Substitutions in a nanobody directed at an MmcQ/YjbR family protein

The target is a putative DNA-binding protein of the MmcQ/YjbR family from Bruguierivoracaceae.

Target sequence, possibly one domain of the protein: MDQSTLLAYCMEKPGTDQRLHQEWQANQVTVGEVMFAMAHEVEGKPAFTLKSSAEMAVALRNEYRSAAPCGLLNKTHWTTLFLAGDIPDSQFYHLADAAWRLAVESLPDAVRQELDI

Starting nanobody, numbered sequentially along the chain: QVQLVESGGGLVQTGDSLRLSCAASGRVSGIVRMGWFRQAPGKERELVAAIDLNSGSIYYADFAKGRFTISRDNAKNMLYLRMSSLKPEDTAVYYCAALVSPDDENGDEFVSYWGQGTQVTVSS

Nothing here was measured experimentally; the structures and outcomes are all computational predictions.

The first step, Ile58→Thr in CDR2, ranks about level with the starting design. Isoleucine has no consistent partner on the target, and threonine only grazes target Glu43. A salt bridge appears elsewhere, between binder Arg45 and target Glu23, without evident benefit. The starting design remains the incumbent, the best so far and the basis for the next step.

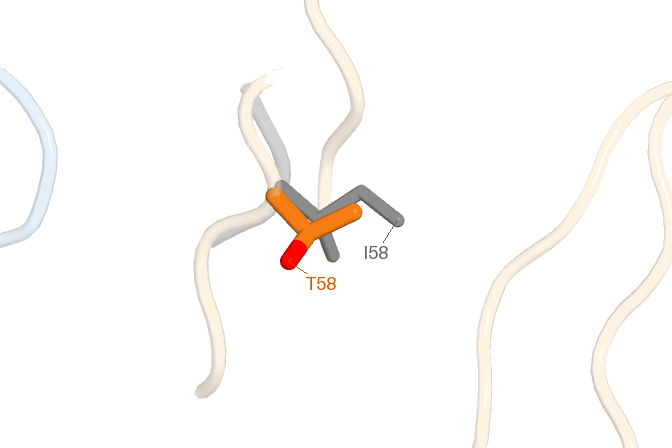
Ile58→Thr, with the old side chain gray and the new one orange; target residues, blue in close-ups, are too distant to be drawn here. Only one of the repeated predictions is pictured each time, with dashes for its possible hydrogen bonds; the description keeps to bonds found in a majority of the models.

Arg33→Gln/Ser55→Thr is inferior by the score and is dropped. Binder Arg33, in CDR1, lies against target Trp24 and Leu72, whereas Ser55, in CDR2, has no stable contact. The variant cannot be placed reliably on the target. Losing arginine's packing is the likelier cause, although the two substitutions are not separated.

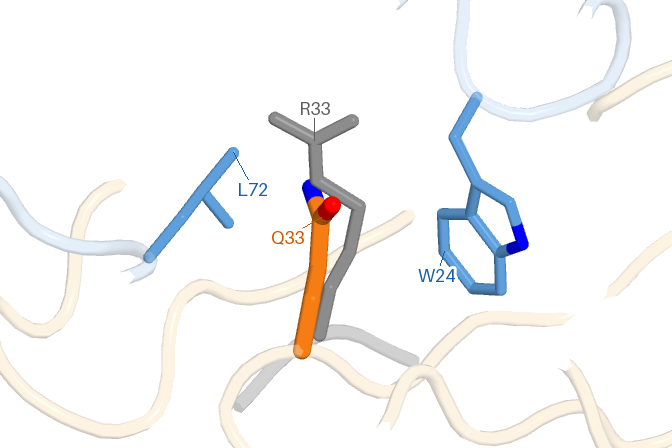
Arg33→Gln with target Trp24 and Leu72.

Arg33→Ala, on its own, ranks lower than the incumbent. Alanine leaves only a methyl group where arginine met target Trp24 and Leu72, and the modelled pose becomes uncertain. Arginine offers a long aliphatic stem and a flat guanidinium group as well as a charge, and these probably suit its aromatic and aliphatic neighbors. It stays.

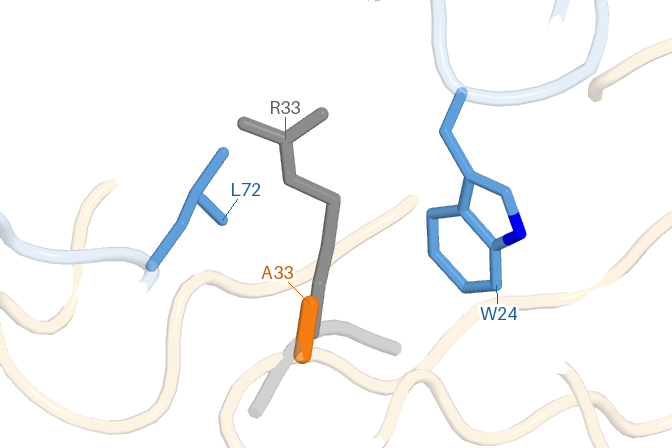
Arg33→Ala beside target Trp24 and Leu72.

Phe110→Ala, in CDR3, is disfavored by the calculation. The phenylalanine ring rests on a largely hydrophobic patch formed by target Gln28, Met35, Met38, Leu72 and Leu73. With alanine, no dependable arrangement emerges. A methyl group is presumably too small to cover this surface, and the incumbent stands.

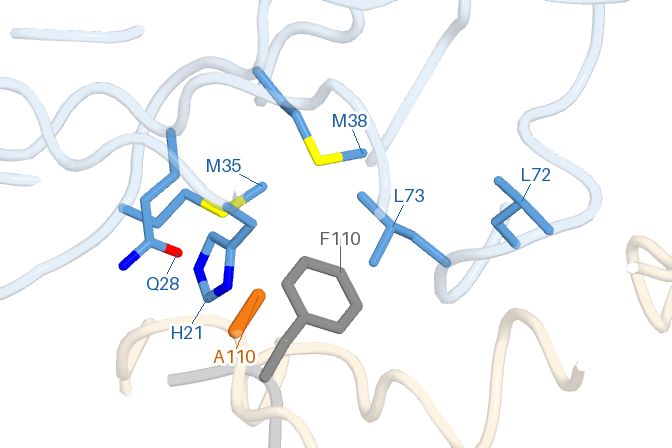
Phe110→Ala among target His21, Gln28, Met35, Met38, Leu72 and Leu73.

Pro102→Ile/Glu109→Thr, both in CDR3, leaves the ranking essentially unchanged and is not adopted. Proline touches target Leu73, while isoleucine finds no lasting contact. Glutamate forms a salt bridge with target Arg19, while threonine merely brushes Arg19 and nearby Gln28. The contacts do not explain why these losses are tolerated.

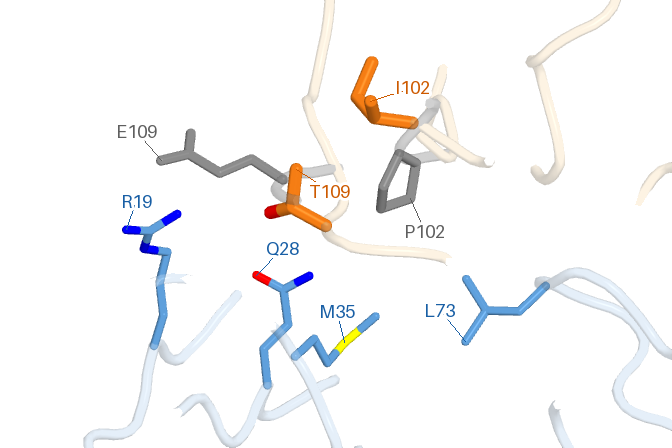
Pro102→Ile/Glu109→Thr with target Arg19, Gln28, Met35 and Leu73.

With Leu99→Trp/Pro102→Met in CDR3, the nanobody is less likely to bind, by the model. In the incumbent, the leucine sits against target Trp24 and the proline against target Leu73; the variant's placement is unresolved. Since isoleucine was tolerated at position 102, crowding by the bulky tryptophan is a reasonable but unisolated explanation. Neither substitution is kept.

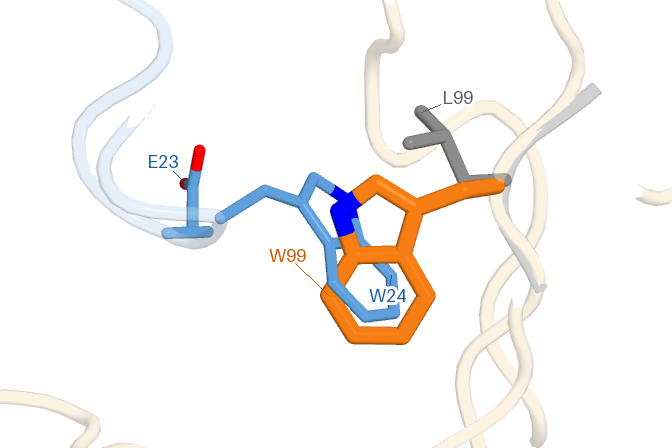
Leu99→Trp, overlaid on the earlier design's pose, with target Glu23 and Trp24.

Asp52→Leu, in CDR2, ranks lower and is set aside. Aspartate only skims target Leu72, and although leucine might seem a natural partner for it, the variant has no trustworthy pose. So light a contact does not explain the result. The aspartate may instead help shape the binder's own loop.

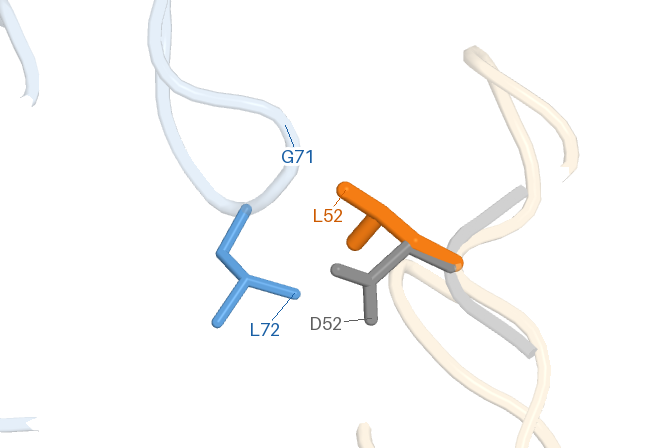
Asp52→Leu, superimposed on the earlier design's pose, near target Gly71 and Leu72.

Asp108→Gln, in CDR3, is superior by the score and becomes the incumbent. Aspartate holds a negative charge close to target Glu33, whereas neutral glutamine lightly touches target Gln28, Glu33 and Met35. Elsewhere, binder Arg45 gains a salt bridge with target Glu23, and binder Ser101 hydrogen-bonds to the backbone of target Leu72. Relief of charge repulsion is a plausible reason for the gain, since glutamine's own contacts are so slight.

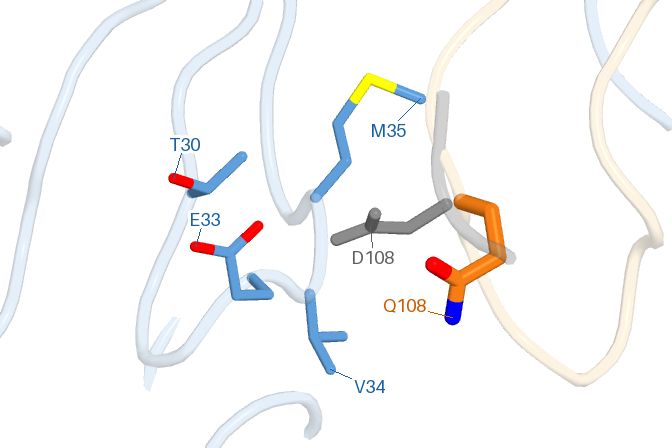
Asp108→Gln with target Thr30, Glu33, Val34 and Met35.

Val32→Ile/Ala97→Met ranks far lower than this new incumbent. Binder Val32, in CDR1, contacts target Leu72, and binder Ala97, in CDR3, contacts target Trp24. Both replacements are larger, and the model no longer settles on a pose. Either could overfill an already snug site, so the blame cannot be assigned. Both are discarded.

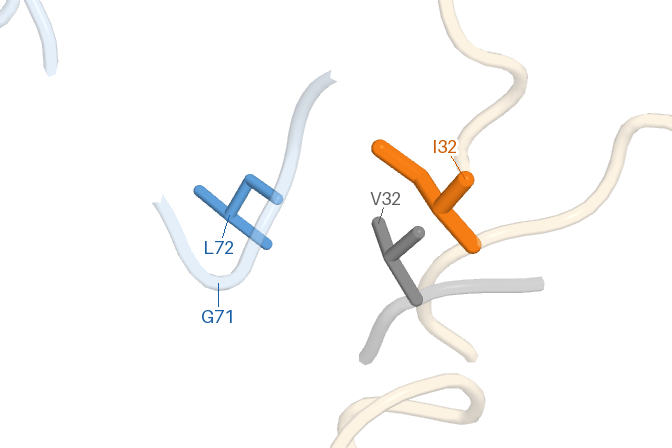
Val32→Ile next to target Gly71 and Leu72.

Gly107→Glu/Phe110→Leu, in CDR3, is strongly favored by the calculation, and both substitutions are carried forward. Glycine has a faint contact with target Met35, while glutamate has no regular partner. Leucine keeps phenylalanine's packing against target Gln28 and Met35 and its backbone hydrogen bond to Gln28. It gives up target Met38, Leu72 and Leu73, but reaches His21 and adds a backbone hydrogen bond to Arg19.

The pose also shifts. Binder Gln108 now forms a backbone-to-backbone hydrogen bond with target Met35, against which binder Pro102 also settles. Binder Asn54 moves its hydrogen bond from the backbone of target Gly71 to that of Leu72. The links from binder Arg45 to target Glu23 and from binder Ser57 to target Glu43 disappear. A smaller but still hydrophobic residue at 110 may let CDR3 seat better, though neither substitution is tested alone.

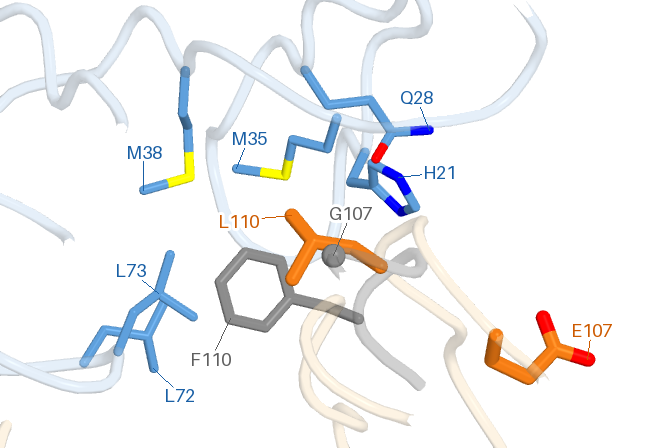
Gly107→Glu/Phe110→Leu with target His21, Gln28, Met35, Met38, Leu72 and Leu73.

Asn106→Tyr, in CDR3, makes binding much less likely, by the model, and is rejected. Asparagine has no persistent target contact, and the tyrosine variant cannot be positioned with confidence, so contacts offer no explanation. A large ring might disturb the conformation of the loop.

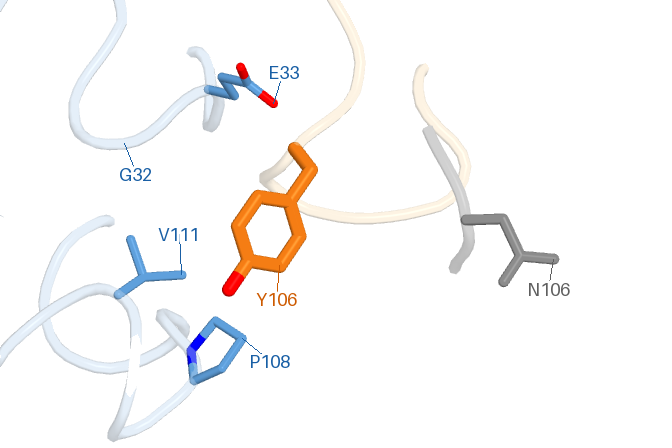
Asn106→Tyr, overlaid on the earlier design's pose, with target Gly32, Glu33, Pro108 and Val111.

Asn106→Tyr/Glu109→Arg is far inferior to the incumbent by the score. Tyrosine just reaches target Lys51. In the incumbent, binder Glu109 forms a salt bridge with target Arg19, hydrogen-bonds to Gln28 and lies against Thr30 and the like-charged Glu33. Arginine reverses the pairing, bridging to Glu33 while bringing positive charge beside Arg19. Binder Leu110 loses target Arg19 and His21, and binder Pro102 loses target Met35. Tyrosine alone was already costly, so this discarded pair cannot reveal arginine's share.

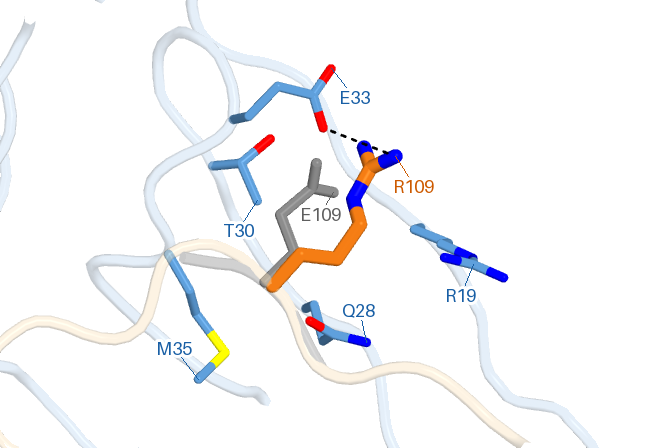
Glu109→Arg with target Arg19, Gln28, Thr30, Glu33 and Met35.

The next step, Asn54→Arg in CDR2, ranks far lower. Asparagine's hydrogen bond to the backbone of target Leu72 gives way to packing against Leu73. CDR3 changes too: binder Glu105 gains a backbone hydrogen bond to target Trp78, and binder Asn106 engages target Leu73 and Asn74. However, binder Pro102 leaves target Met35, and binder Gln108 loses both target Val34 and its backbone bond with Met35. The new contacts apparently do not make up for the old, and asparagine is retained.

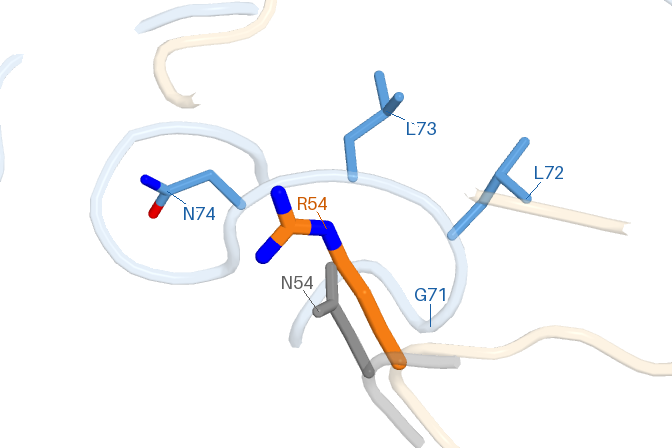
Asn54→Arg beside target Gly71, Leu72, Leu73 and Asn74.

Glu109→Arg, now by itself, is heavily disfavored by the calculation. Arginine again trades the salt bridge with target Arg19 for one with Glu33 and sits near Arg19's positive charge. Binder Leu110 loses its backbone bond to target Arg19 and its packing against His21, gaining instead a backbone bond to His21 and contact with Leu73. The incumbent keeps glutamate, whose pairing with Arg19 seems to steady this stretch of loop. Threonine was tolerated here, but it brought no positive charge and was tried before the pose shifted.

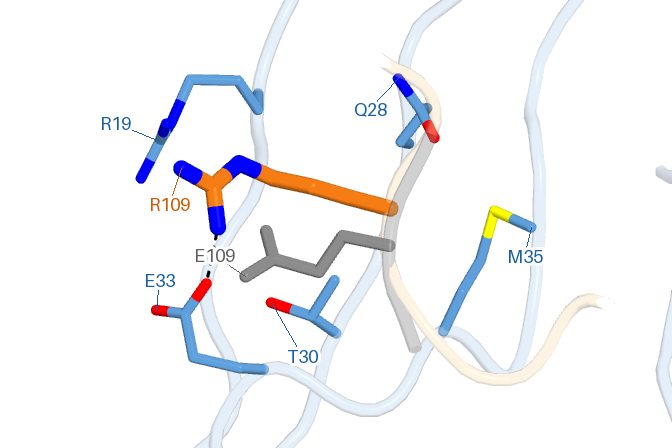
Glu109→Arg amid target Arg19, Gln28, Thr30, Glu33 and Met35.

Gly30→Asp/Asn54→Arg is much inferior by the score and is not kept. Position 30, in CDR1, makes no sustained target contact with either residue. Arginine again exchanges the hydrogen bond to target Leu72 for contact with Leu73, and binder Pro102 and Gln108 lose the same contacts as with Asn54→Arg alone. Binder Glu107 takes over target Val34 and the Met35 backbone bond and adds a salt bridge with Lys51, which suggests that CDR3 has slipped by a residue. The arginine is probably enough to account for the drop.

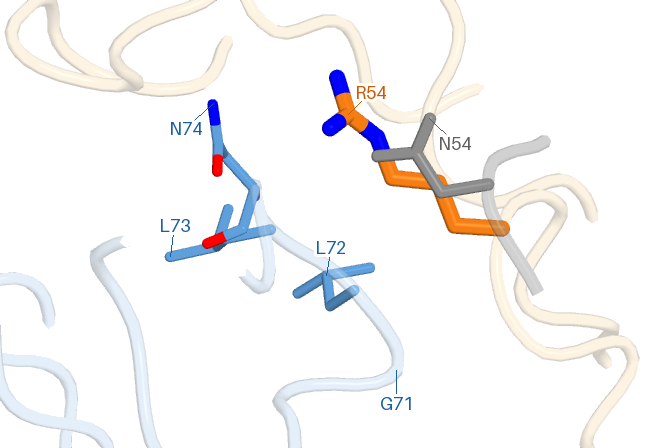
Asn54→Arg with target Gly71, Leu72, Leu73 and Asn74.

Gln108→Trp/Glu109→Leu ranks far below the incumbent. Tryptophan lies against target Glu33 and Val34 but lacks glutamine's backbone bond with Met35. Leucine touches target Arg19, Thr30 and Glu33 but cannot supply glutamate's salt bridge or hydrogen bond. Binder Ser55 gains a backbone bond with target Gly71, while binder Pro102 loses target Met35 and binder Leu110 loses target Arg19 and His21. Nonpolar bulk appears to be a poor replacement for this polar network, and the pair is dropped.

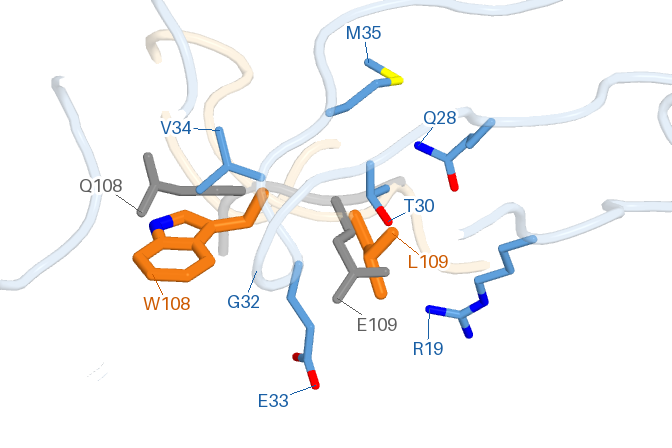
Gln108→Trp/Glu109→Leu with target Arg19, Gln28, Thr30, Glu33, Val34 and Met35.

Arg33→Lys/Gln108→Val is far less likely to bind, by the model. The incumbent's arginine contacts target Trp24 and Leu72, and its glutamine engages target Val34 and Met35; the variant yields no reliable complex. Lysine keeps the charge but lacks the flat guanidinium group, and beta-branched valine may alter the loop backbone. Either could be responsible, and neither is adopted.

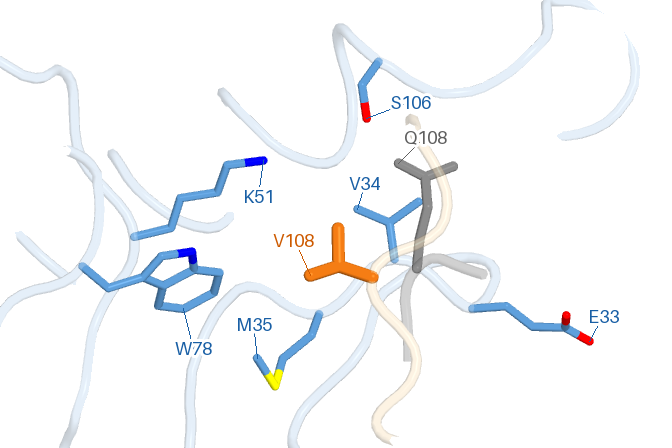
Gln108→Val with target Glu33, Val34, Met35, Lys51, Trp78 and Ser106.

The best design overall carries Gly107→Glu/Asp108→Gln/Phe110→Leu. It ranks far higher than the starting nanobody, and its interface is predicted with confidence.

Final sequence: QVQLVESGGGLVQTGDSLRLSCAASGRVSGIVRMGWFRQAPGKERELVAAIDLNSGSIYYADFAKGRFTISRDNAKNMLYLRMSSLKPEDTAVYYCAALVSPDDENEQELVSYWGQGTQVTVSS

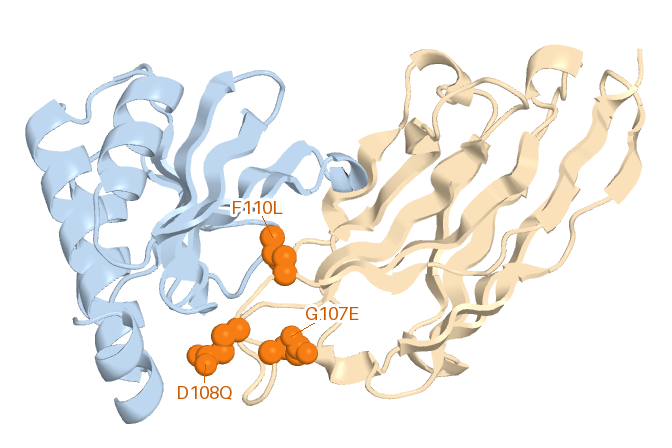
The whole final complex, with the target pale blue, the binder pale orange and the side chains that differ from the start as orange spheres.

The predictions favor a binder that fits closely around target Trp24 and Leu72. Binder Arg33 and Leu99 touch both, Val32 meets the leucine, and Ala97 and framework Phe37 meet the tryptophan. Alongside them, binder Ser112 hydrogen-bonds to target Glu23 and Trp24, and framework Trp114 rests against Glu23. Arginine is the preferred residue at 33, and position 54 favors the short, polar asparagine, which bonds to the backbone of target Leu72.

Along target Arg19, Gln28 and Glu33 to Met35, the predictions favor a neutral polar residue at binder position 108, an acidic one at 109 and a medium-sized hydrophobic one at 110, the last tested together with Glu107. Backbone hydrogen bonds from 108 and 110, with Pro102 against target Met35, characterize the preferred pose.

The calculations argue against negative charge at binder position 108, arginine at 54 or 109, alanine at 33 or 110, and leucine at 52 or tyrosine at 106, even though those two sites make little contact. Paired substitutions also caution against adding bulk around target Trp24 and Leu72, or trading the polar contacts of binder positions 108 and 109 for hydrophobic ones.